Scientist: The target is Gp65 from Burkholderia, possibly just one domain of it: MSEIACIELSSVPEPLRAIAASRVDDVSGDRLVAFTGCPVIGREADHGEIEFSFPRGVDLRESFIDWMLYWGIPFRVFM

The starting binder is an antibody Fv: VH: QVQLVQSGAEVKKPGASVKVSCKASGYTLTYDGIHWVRQAPGQGLEWMGWIFPPFGHTNYAQKVQGRVTMTADTSTSTAYMDLRSLRSDDTAVYYCARWDGFLGLDVWGQGTTVTVSS VL: DIVMTQTPLSLSVTPGQPASISCKSSQSLSEFDSYNLLYWYLQKPGQPPQLLIYEVSRRFSGVPDRFSGSGSGTDFTLKISRVEAEDVGIYYCMQAFELPFTFGQGTKVEIK

Here is the predicted structure of the unmutated complex.
Amino acid sequence: MSEIACIELSSVPEPLRAIAASRVDDVSGDRLVAFTGCPVIGREADHGEIEFSFPRGVDLRESFIDWMLYWGIPFRVFM
Amino acid sequence: QVQLVQSGAEVKKPGASVKVSCKASGYTLTYDGIHWVRQAPGQGLEWMGWIFPPFGHTNYAQKVQGRVTMTADTSTSTAYMDLRSLRSDDTAVYYCARWDGFLGLDVWGQGTTVTVSS
Amino acid sequence: DIVMTQTPLSLSVTPGQPASISCKSSQSLSEFDSYNLLYWYLQKPGQPPQLLIYEVSRRFSGVPDRFSGSGSGTDFTLKISRVEAEDVGIYYCMQAFELPFTFGQGTKVEIK
Repeated sequence: MSEIACIELSSVPEPLRAIAASRVDDVSGDRLVAFTGCPVIGREADHGEIEFSFPRGVDLRESFIDWMLYWGIPFRVFM
Repeated sequence: QVQLVQSGAEVKKPGASVKVSCKASGYTLTYDGIHWVRQAPGQGLEWMGWIFPPFGHTNYAQKVQGRVTMTADTSTSTAYMDLRSLRSDDTAVYYCARWDGFLGLDVWGQGTTVTVSS
Repeated sequence: DIVMTQTPLSLSVTPGQPASISCKSSQSLSEFDSYNLLYWYLQKPGQPPQLLIYEVSRRFSGVPDRFSGSGSGTDFTLKISRVEAEDVGIYYCMQAFELPFTFGQGTKVEIK
């Protein structure tokens, strides 16, 4: 079972939202989102949320959490 | 034109330290992760670590853990890699590269040759 | 660490002929089951690596369409449909699924 980290897009500071890159994945049809400085790619979910596959490796997970903490982005993790 | 411009070649003795600089040109180094990759003569590419400049978050490859410090000065758009207690097997070309969301390591510096010899 | 294994390690190619390079990872590079964090780089003689392909199959800006990437999971391939003199150099795959990022051993492509 994979862990999912979830954030509200509206909680991402405007400068990061304004320059975020996005594209539609050819296979899944998901809209993917890459935020500057974030080591993990997210996908758009329902209700204005962005979901990330929460890294299983300790180092990448820590880097991802630190990015969210630095920008003050609240997140929750679920299965 | 976006570029990463690195400091010049260094020749060092075993046990010394080297500090390589990596200056962003054509854009401001503010939020981009900067990665360091080295290449020993005739060998492949080896990731060394990275830094997130705004607050100095770093991860280092286990092989250099304890001997390397990566820093950044956003006011000068310059990242640094300081490698201490040099050994002959640290002889390599050292590259900096920026991480871009979907593109990964899309912009690389020209490389800095560090030679460690007795 | 994820081990990236390239084959062959060396290719000698007649100009205009195709080339194919395999890259295998020691574990799956899937994220959201829809894309892999797999990259291809070319290092021309005396130059830093340059990005060719990101996310398995997407060409970086300015990369000719004779370059194509494919694969999924643990098995990835770079193909050059018609090798040209400017394609000479060492090709590396790289994974960015976890830290440390790791590269294949490199495949040297030469013109014979």

Where does it sit?

Colleague: Across the target's strands and loops and a helix spanning Asp59 to Trp71. HC and LC mark the antibody's heavy and light chains, each numbered sequentially, and unmarked residues are the target's. HC CDR2 meets the helix, HC Phe102 and LC Phe32 rest on the strands, and LC CDR2 faces Arg23 and Asp26. All structures and outcomes here are computed, with no experiment behind them.

Scientist: Does HC N59I + LC F97Y help, hurt, or make no difference?

Colleague: No real difference is predicted, so the start remains the baseline, our best design so far. HC Ile59 trades a hydrogen bond to Ser63 for packing against Asp59. LC Tyr97, like the phenylalanine before it, only grazes the target.

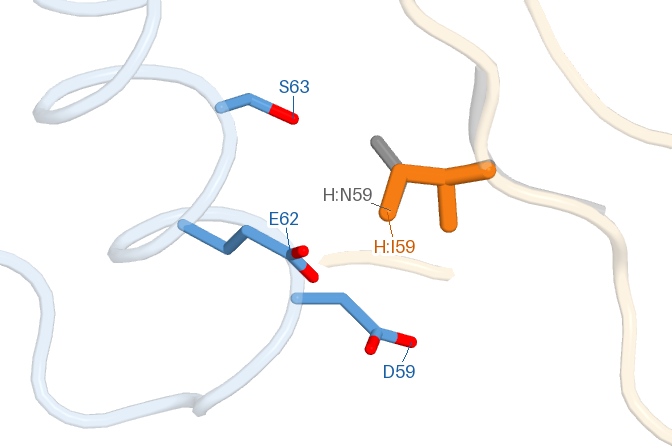
HC N59I beside Asp59, Glu62 and Ser63, with the old side chain gray, the new one orange and target residues blue. These views use one predicted model apiece and draw its polar contacts as dashes; the description keeps to bonds found in a majority of the models.

Scientist: Does HC F55Q + LC E31Y raise, lower, or preserve binding?

Colleague: It raises predicted binding greatly and becomes the baseline. LC Glu31 only brushed Ser53, whereas tyrosine lies against Val40, Ile41 and Ser53 and hydrogen-bonds to the backbones of the latter two. A ring with a polar tip plausibly suits this mix of nonpolar side chains and accessible backbone. HC Gln55 keeps Tyr70 but leaves Asp66, and its share of the gain can't be separated.

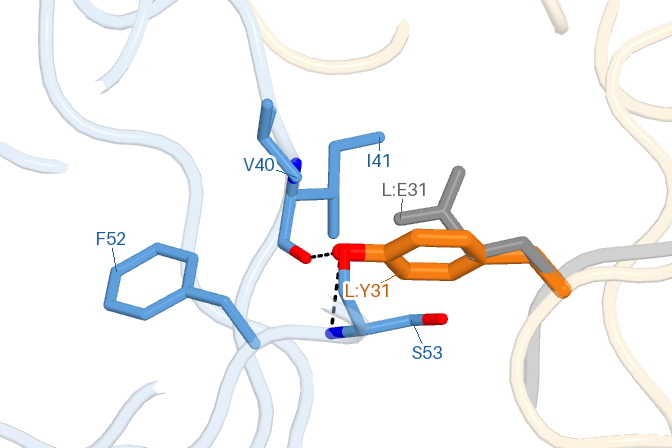
LC E31Y with target Val40, Ile41, Phe52 and Ser53.

Scientist: Does HC Q55I + LC F32K retain, exceed, or fall short of the baseline's binding?

Colleague: It falls far short in the prediction. LC Phe32 covered Ile4, Arg43, Glu51, Phe52 and Ser53, and lysine keeps only Ile4. A flexible positive chain is probably a poor substitute for a ring beside Arg43. HC Ile55 keeps Tyr70 and adds Asp66, making it the less likely cause.

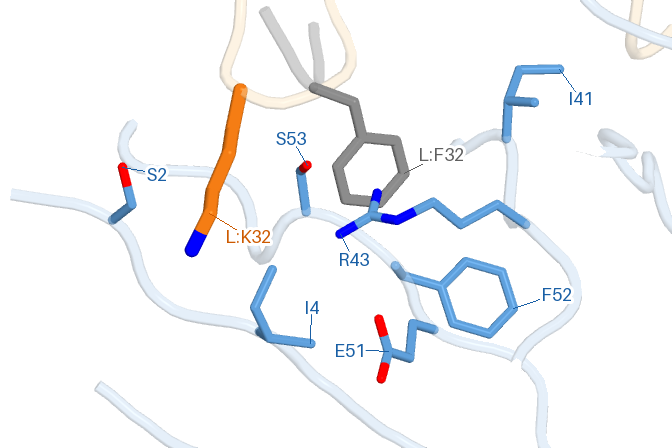
LC F32K with target residues including Ile4, Arg43 and Phe52.

Scientist: How does HC G101L + LC Y35I rate?

Colleague: It helps predicted binding, and both mutations carry forward. HC Gly101, with no side chain, hardly reached Ala34 and Ile41. Leucine packs against both, plus Pro39 and Val40, apparently filling a hydrophobic gap. LC Ile35 keeps the tyrosine's contact with Leu32, while neighbouring LC Ser34 gains a hydrogen bond to Asp25, so either mutation may contribute.

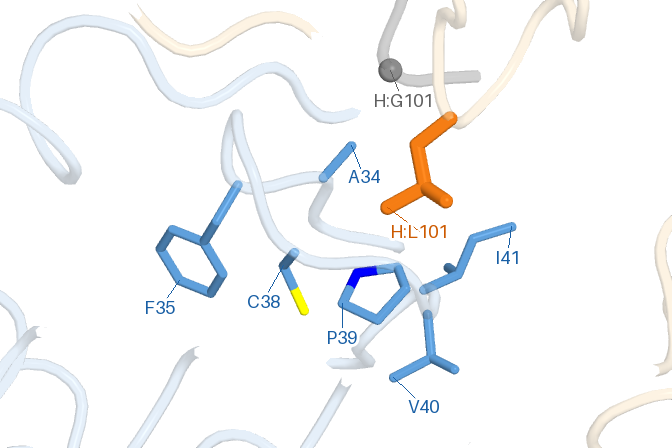
HC G101L with target residues including Ala34, Pro39, Val40 and Ile41.

Scientist: What does HC F52N + HC P54I do to binding?

Colleague: It raises modelled binding, giving a new baseline. Where phenylalanine leaned on Gly37, HC Asn52 hydrogen-bonds to its backbone, which glycine leaves accessible to a small amide. HC Ile54 keeps the backbone hydrogen bond to Tyr70 and the packing against Trp71, though it no longer packs against Tyr70. Nearby, HC Gln55 reaches Trp67 and HC Asn59 bonds to Ser63, suggesting that the whole loop settles better.

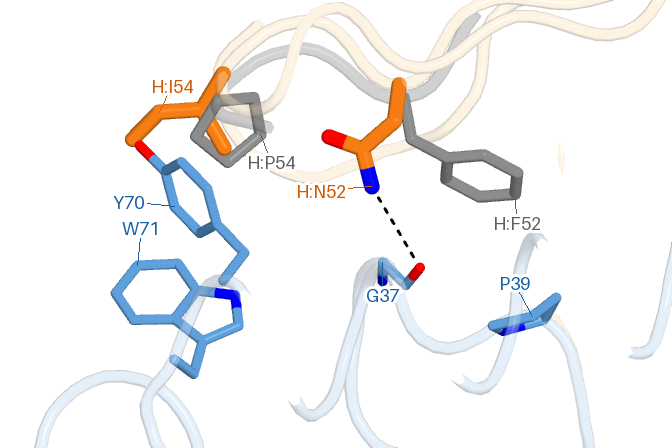
HC F52N + HC P54I with target Gly37, Pro39, Tyr70 and Trp71.

Scientist: How does HC W50M + LC E55L compare with that baseline?

Colleague: Its computed binding falls far short. Leucine cannot replace the salt bridge from LC Glu55 to Arg23, a loss that probably outweighs any relief from moving an acid away from Asp25. HC Met50 loses the tryptophan's faint contact with Ser63, and the hydrogen bonds from HC His57 and HC Asn59 to that serine disappear too.

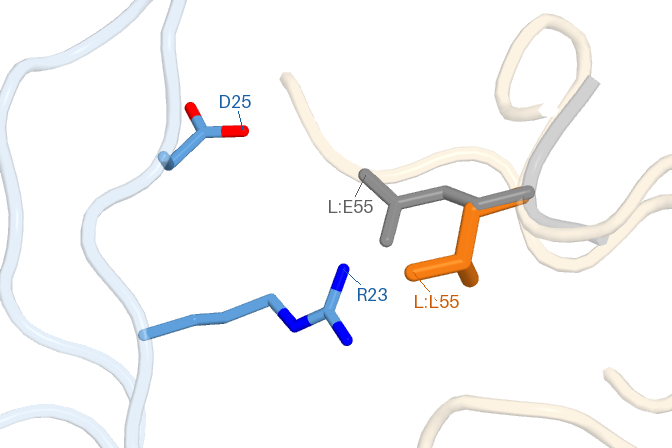
LC E55L with target Arg23 and Asp25.

Scientist: Is HC N52Y + LC L99N helpful, harmful, or neutral?

Colleague: Harmful, by prediction. HC Tyr52 rests against Gly37 and Pro39 but gives up the asparagine's hydrogen bond. Polar LC Asn99 loses the leucine's packing with Asp59 and Leu60, and HC Tyr31 comes away from Leu16 and Trp71. Any of these losses could matter.

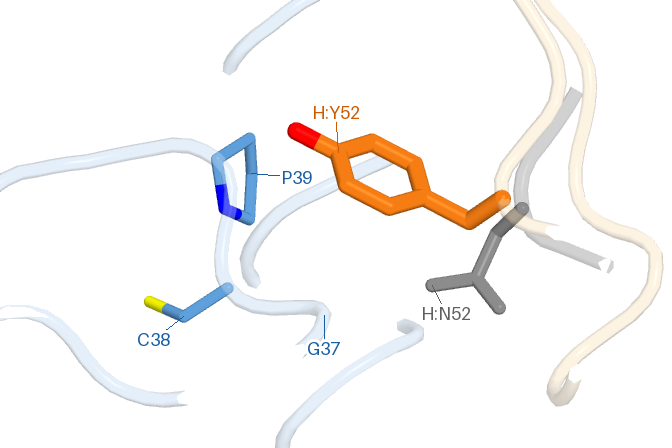
HC N52Y with target Gly37, Cys38 and Pro39.

Scientist: Does HC L101V + LC Y31M raise, lower, or preserve binding?

Colleague: It lowers expected binding. The shorter HC Val101 holds Ala34 and Ile41 but misses Cys38, Pro39 and Val40. LC Met31 still covers Ile41 and Ser53, without the tyrosine's bonds to their backbones. Hydrophobicity alone seems insufficient in at least one of these places.

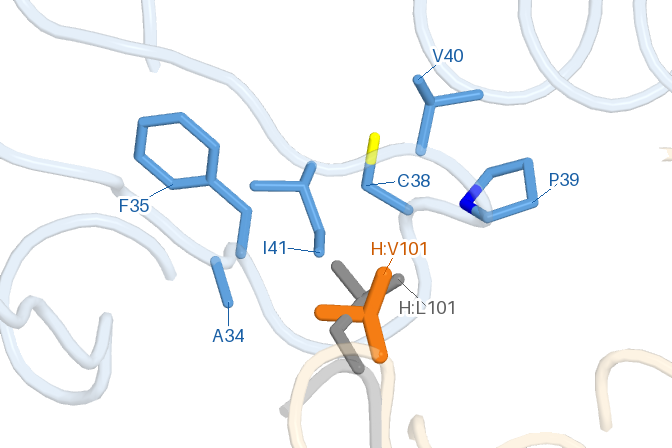
HC L101V with target Ala34, Phe35 and Cys38 through Ile41.

Scientist: Does the LC E55D + LC E98W variant match, exceed, or trail the baseline?

Colleague: It is predicted to trail by a wide margin. LC Asp55 keeps the salt bridge to Arg23, and LC Trp98 packs against Gly57 where glutamate only skimmed Leu60, so the local contacts don't explain the drop. Elsewhere, both HC hydrogen bonds to Ser63 vanish and HC His57 leaves Asp66. The shorter acid or the bulky ring may shift the fit.

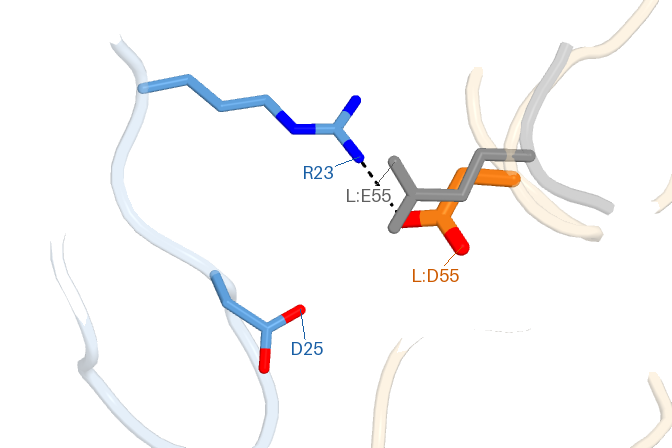
LC E55D with target Arg23 and Asp25.

Scientist: How would you rate LC Y31Q + LC S34T?

Colleague: It hurts modelled binding. LC Gln31 loses the tyrosine's packing and backbone bonds at Ile41 and Ser53. LC Thr34 loses the serine's bond to Asp25 and most of its contact with Val27. Threonine still has a hydroxyl, but its extra methyl may make that harder to position.

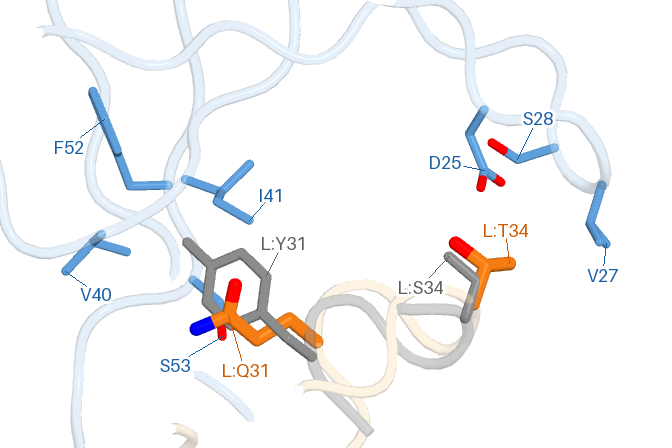
LC Y31Q + LC S34T with target residues including Asp25, Val27, Ile41 and Ser53.

Scientist: What happens to binding with HC D32N + HC N52D?

Colleague: It is roughly preserved in the prediction, and the baseline stays. HC Asp32 scarcely met Thr36, and asparagine finds no lasting partner. HC Asp52 lacks the amide's donor and loses the Gly37 bond, while HC Tyr31 sheds much of its packing. Either those contacts are dispensable, or a new bond from HC Gln55 to the Asp66 backbone compensates.

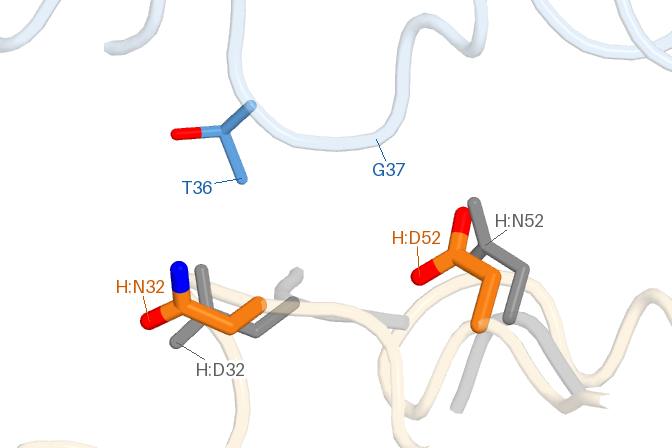
HC D32N + HC N52D with target Thr36 and Gly37.

Scientist: Does HC Q55I + LC R58Y retain, exceed, or fall short of the baseline's binding?

Colleague: It retains about the same computed binding and isn't adopted. HC Ile55 covers Trp67 and Tyr70 as glutamine did, which further implicates LC F32K in the earlier variant containing HC Q55I. LC Tyr58 gives up a salt bridge to Asp26, but removes a positive charge beside Arg23 and hydrogen-bonds to both, perhaps an even trade. The HC bonds to Ser63 go too, so losing them needn't be costly.

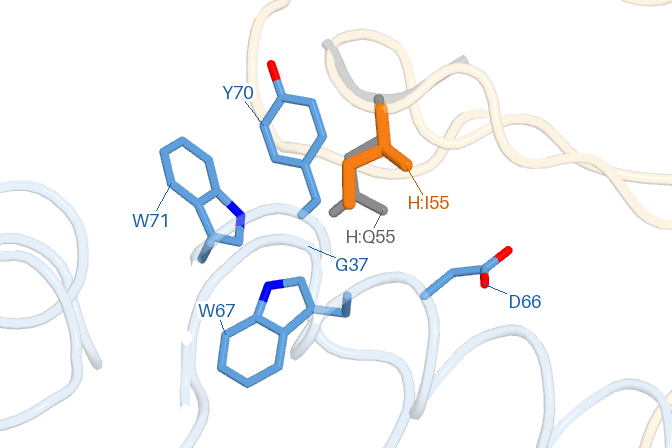
HC Q55I with target residues including Asp66, Trp67 and Tyr70.

Scientist: Does HC Q55W + HC H57Y help, hurt, or do neither?

Colleague: It hurts predicted binding badly. HC Trp55 keeps Trp67 and Tyr70 and adds a hydrogen bond to Asp66. HC Tyr57 still lies on Ser63 and Asp66 but loses the histidine's bond to Ser63, and HC Asn59 switches its bond from Ser63 to Asp59. That hardly explains so large a drop, though two enlarged side chains might crowd the helix.

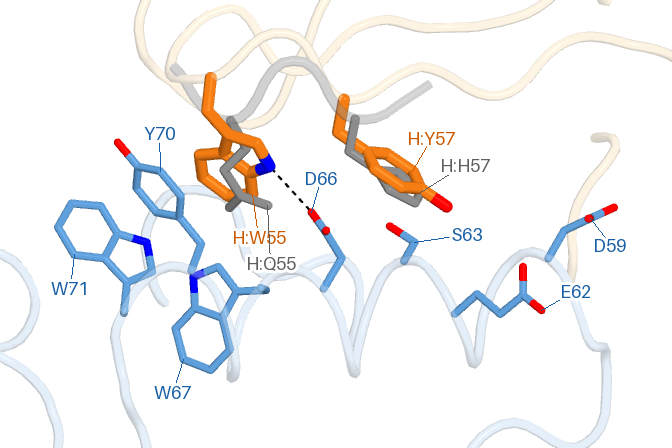
HC Q55W + HC H57Y with target residues including Ser63, Asp66, Trp67 and Tyr70.

Scientist: Is binding raised, lowered, or preserved by HC Y31H + LC L99Y?

Colleague: Roughly preserved, as modelled, so the baseline stands. HC Tyr31 touched Leu16, Ile19, Thr36 and Trp71, whereas histidine merely brushes Thr36, again suggesting that this packing adds little. LC Tyr99 takes over the leucine's contacts with Asp59 and Leu60.

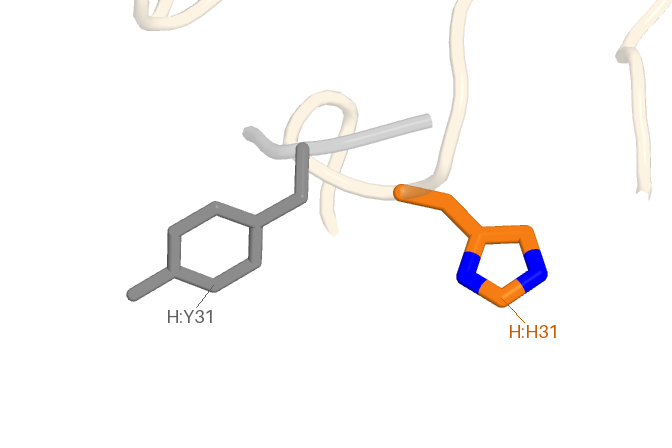
HC Y31H, with the old binder laid onto the new pose and no target residue near enough to draw.

Scientist: Where does HC N59E + LC E55S stand against the baseline?

Colleague: Its expected binding falls far short. HC Glu59 loses the Ser63 bond and puts a negative charge beside Asp59 and Glu62. LC Ser55 cannot form the salt bridge to Arg23, and LC Ser34 loses its bond to Asp25. Both added repulsion and lost attraction are plausible causes.

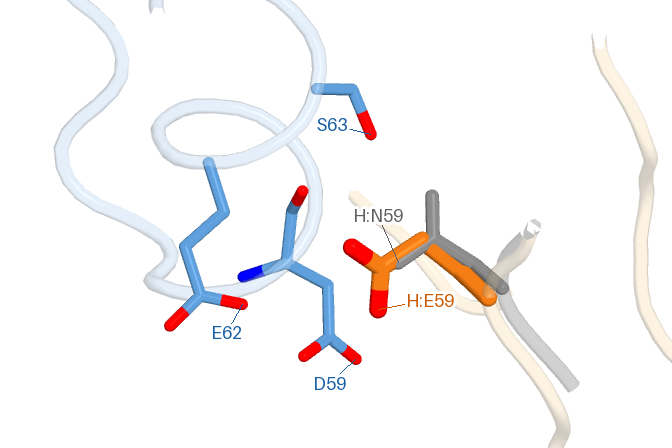
HC N59E with target Asp59, Glu62 and Ser63.

Scientist: Which design is best overall?

Colleague: The one carrying HC F52N + HC P54I + HC F55Q + HC G101L + LC E31Y + LC Y35I. It ranks far above the start, with a confidently predicted interface: VH: QVQLVQSGAEVKKPGASVKVSCKASGYTLTYDGIHWVRQAPGQGLEWMGWINPIQGHTNYAQKVQGRVTMTADTSTSTAYMDLRSLRSDDTAVYYCARWDLFLGLDVWGQGTTVTVSS VL: DIVMTQTPLSLSVTPGQPASISCKSSQSLSYFDSINLLYWYLQKPGQPPQLLIYEVSRRFSGVPDRFSGSGSGTDFTLKISRVEAEDVGIYYCMQAFELPFTFGQGTKVEIK

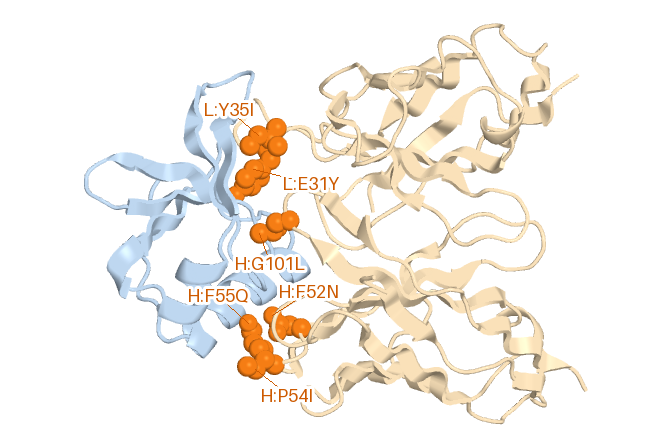
The whole final complex, with the target pale blue, the binder pale orange and side chains that differ from the start as orange spheres.

Scientist: What does this target want from a binder?

Colleague: The mutations come in pairs, so individual preferences are inferred. Over the strands and adjoining loop, the predictions favor a hydrophobic side chain with leucine's reach at HC 101, next to HC Phe102, which is never varied. They also favor a ring at LC 32, tyrosine at LC 31 for both packing and backbone bonds, serine at LC 34 facing Asp25, and glutamate at LC 55 facing Arg23.

Around the helix and Gly37, they favor a small polar residue at HC 52 together with isoleucine at HC 54, glutamine or isoleucine at HC 55, and leucine or tyrosine at LC 99. HC 31 and LC 58 look tolerant. The predictions argue against removing the LC 55 charge, putting lysine at LC 32, enlarging HC 55 and HC 57 together, or pointing an acid from HC 59 at the helix's acidic face.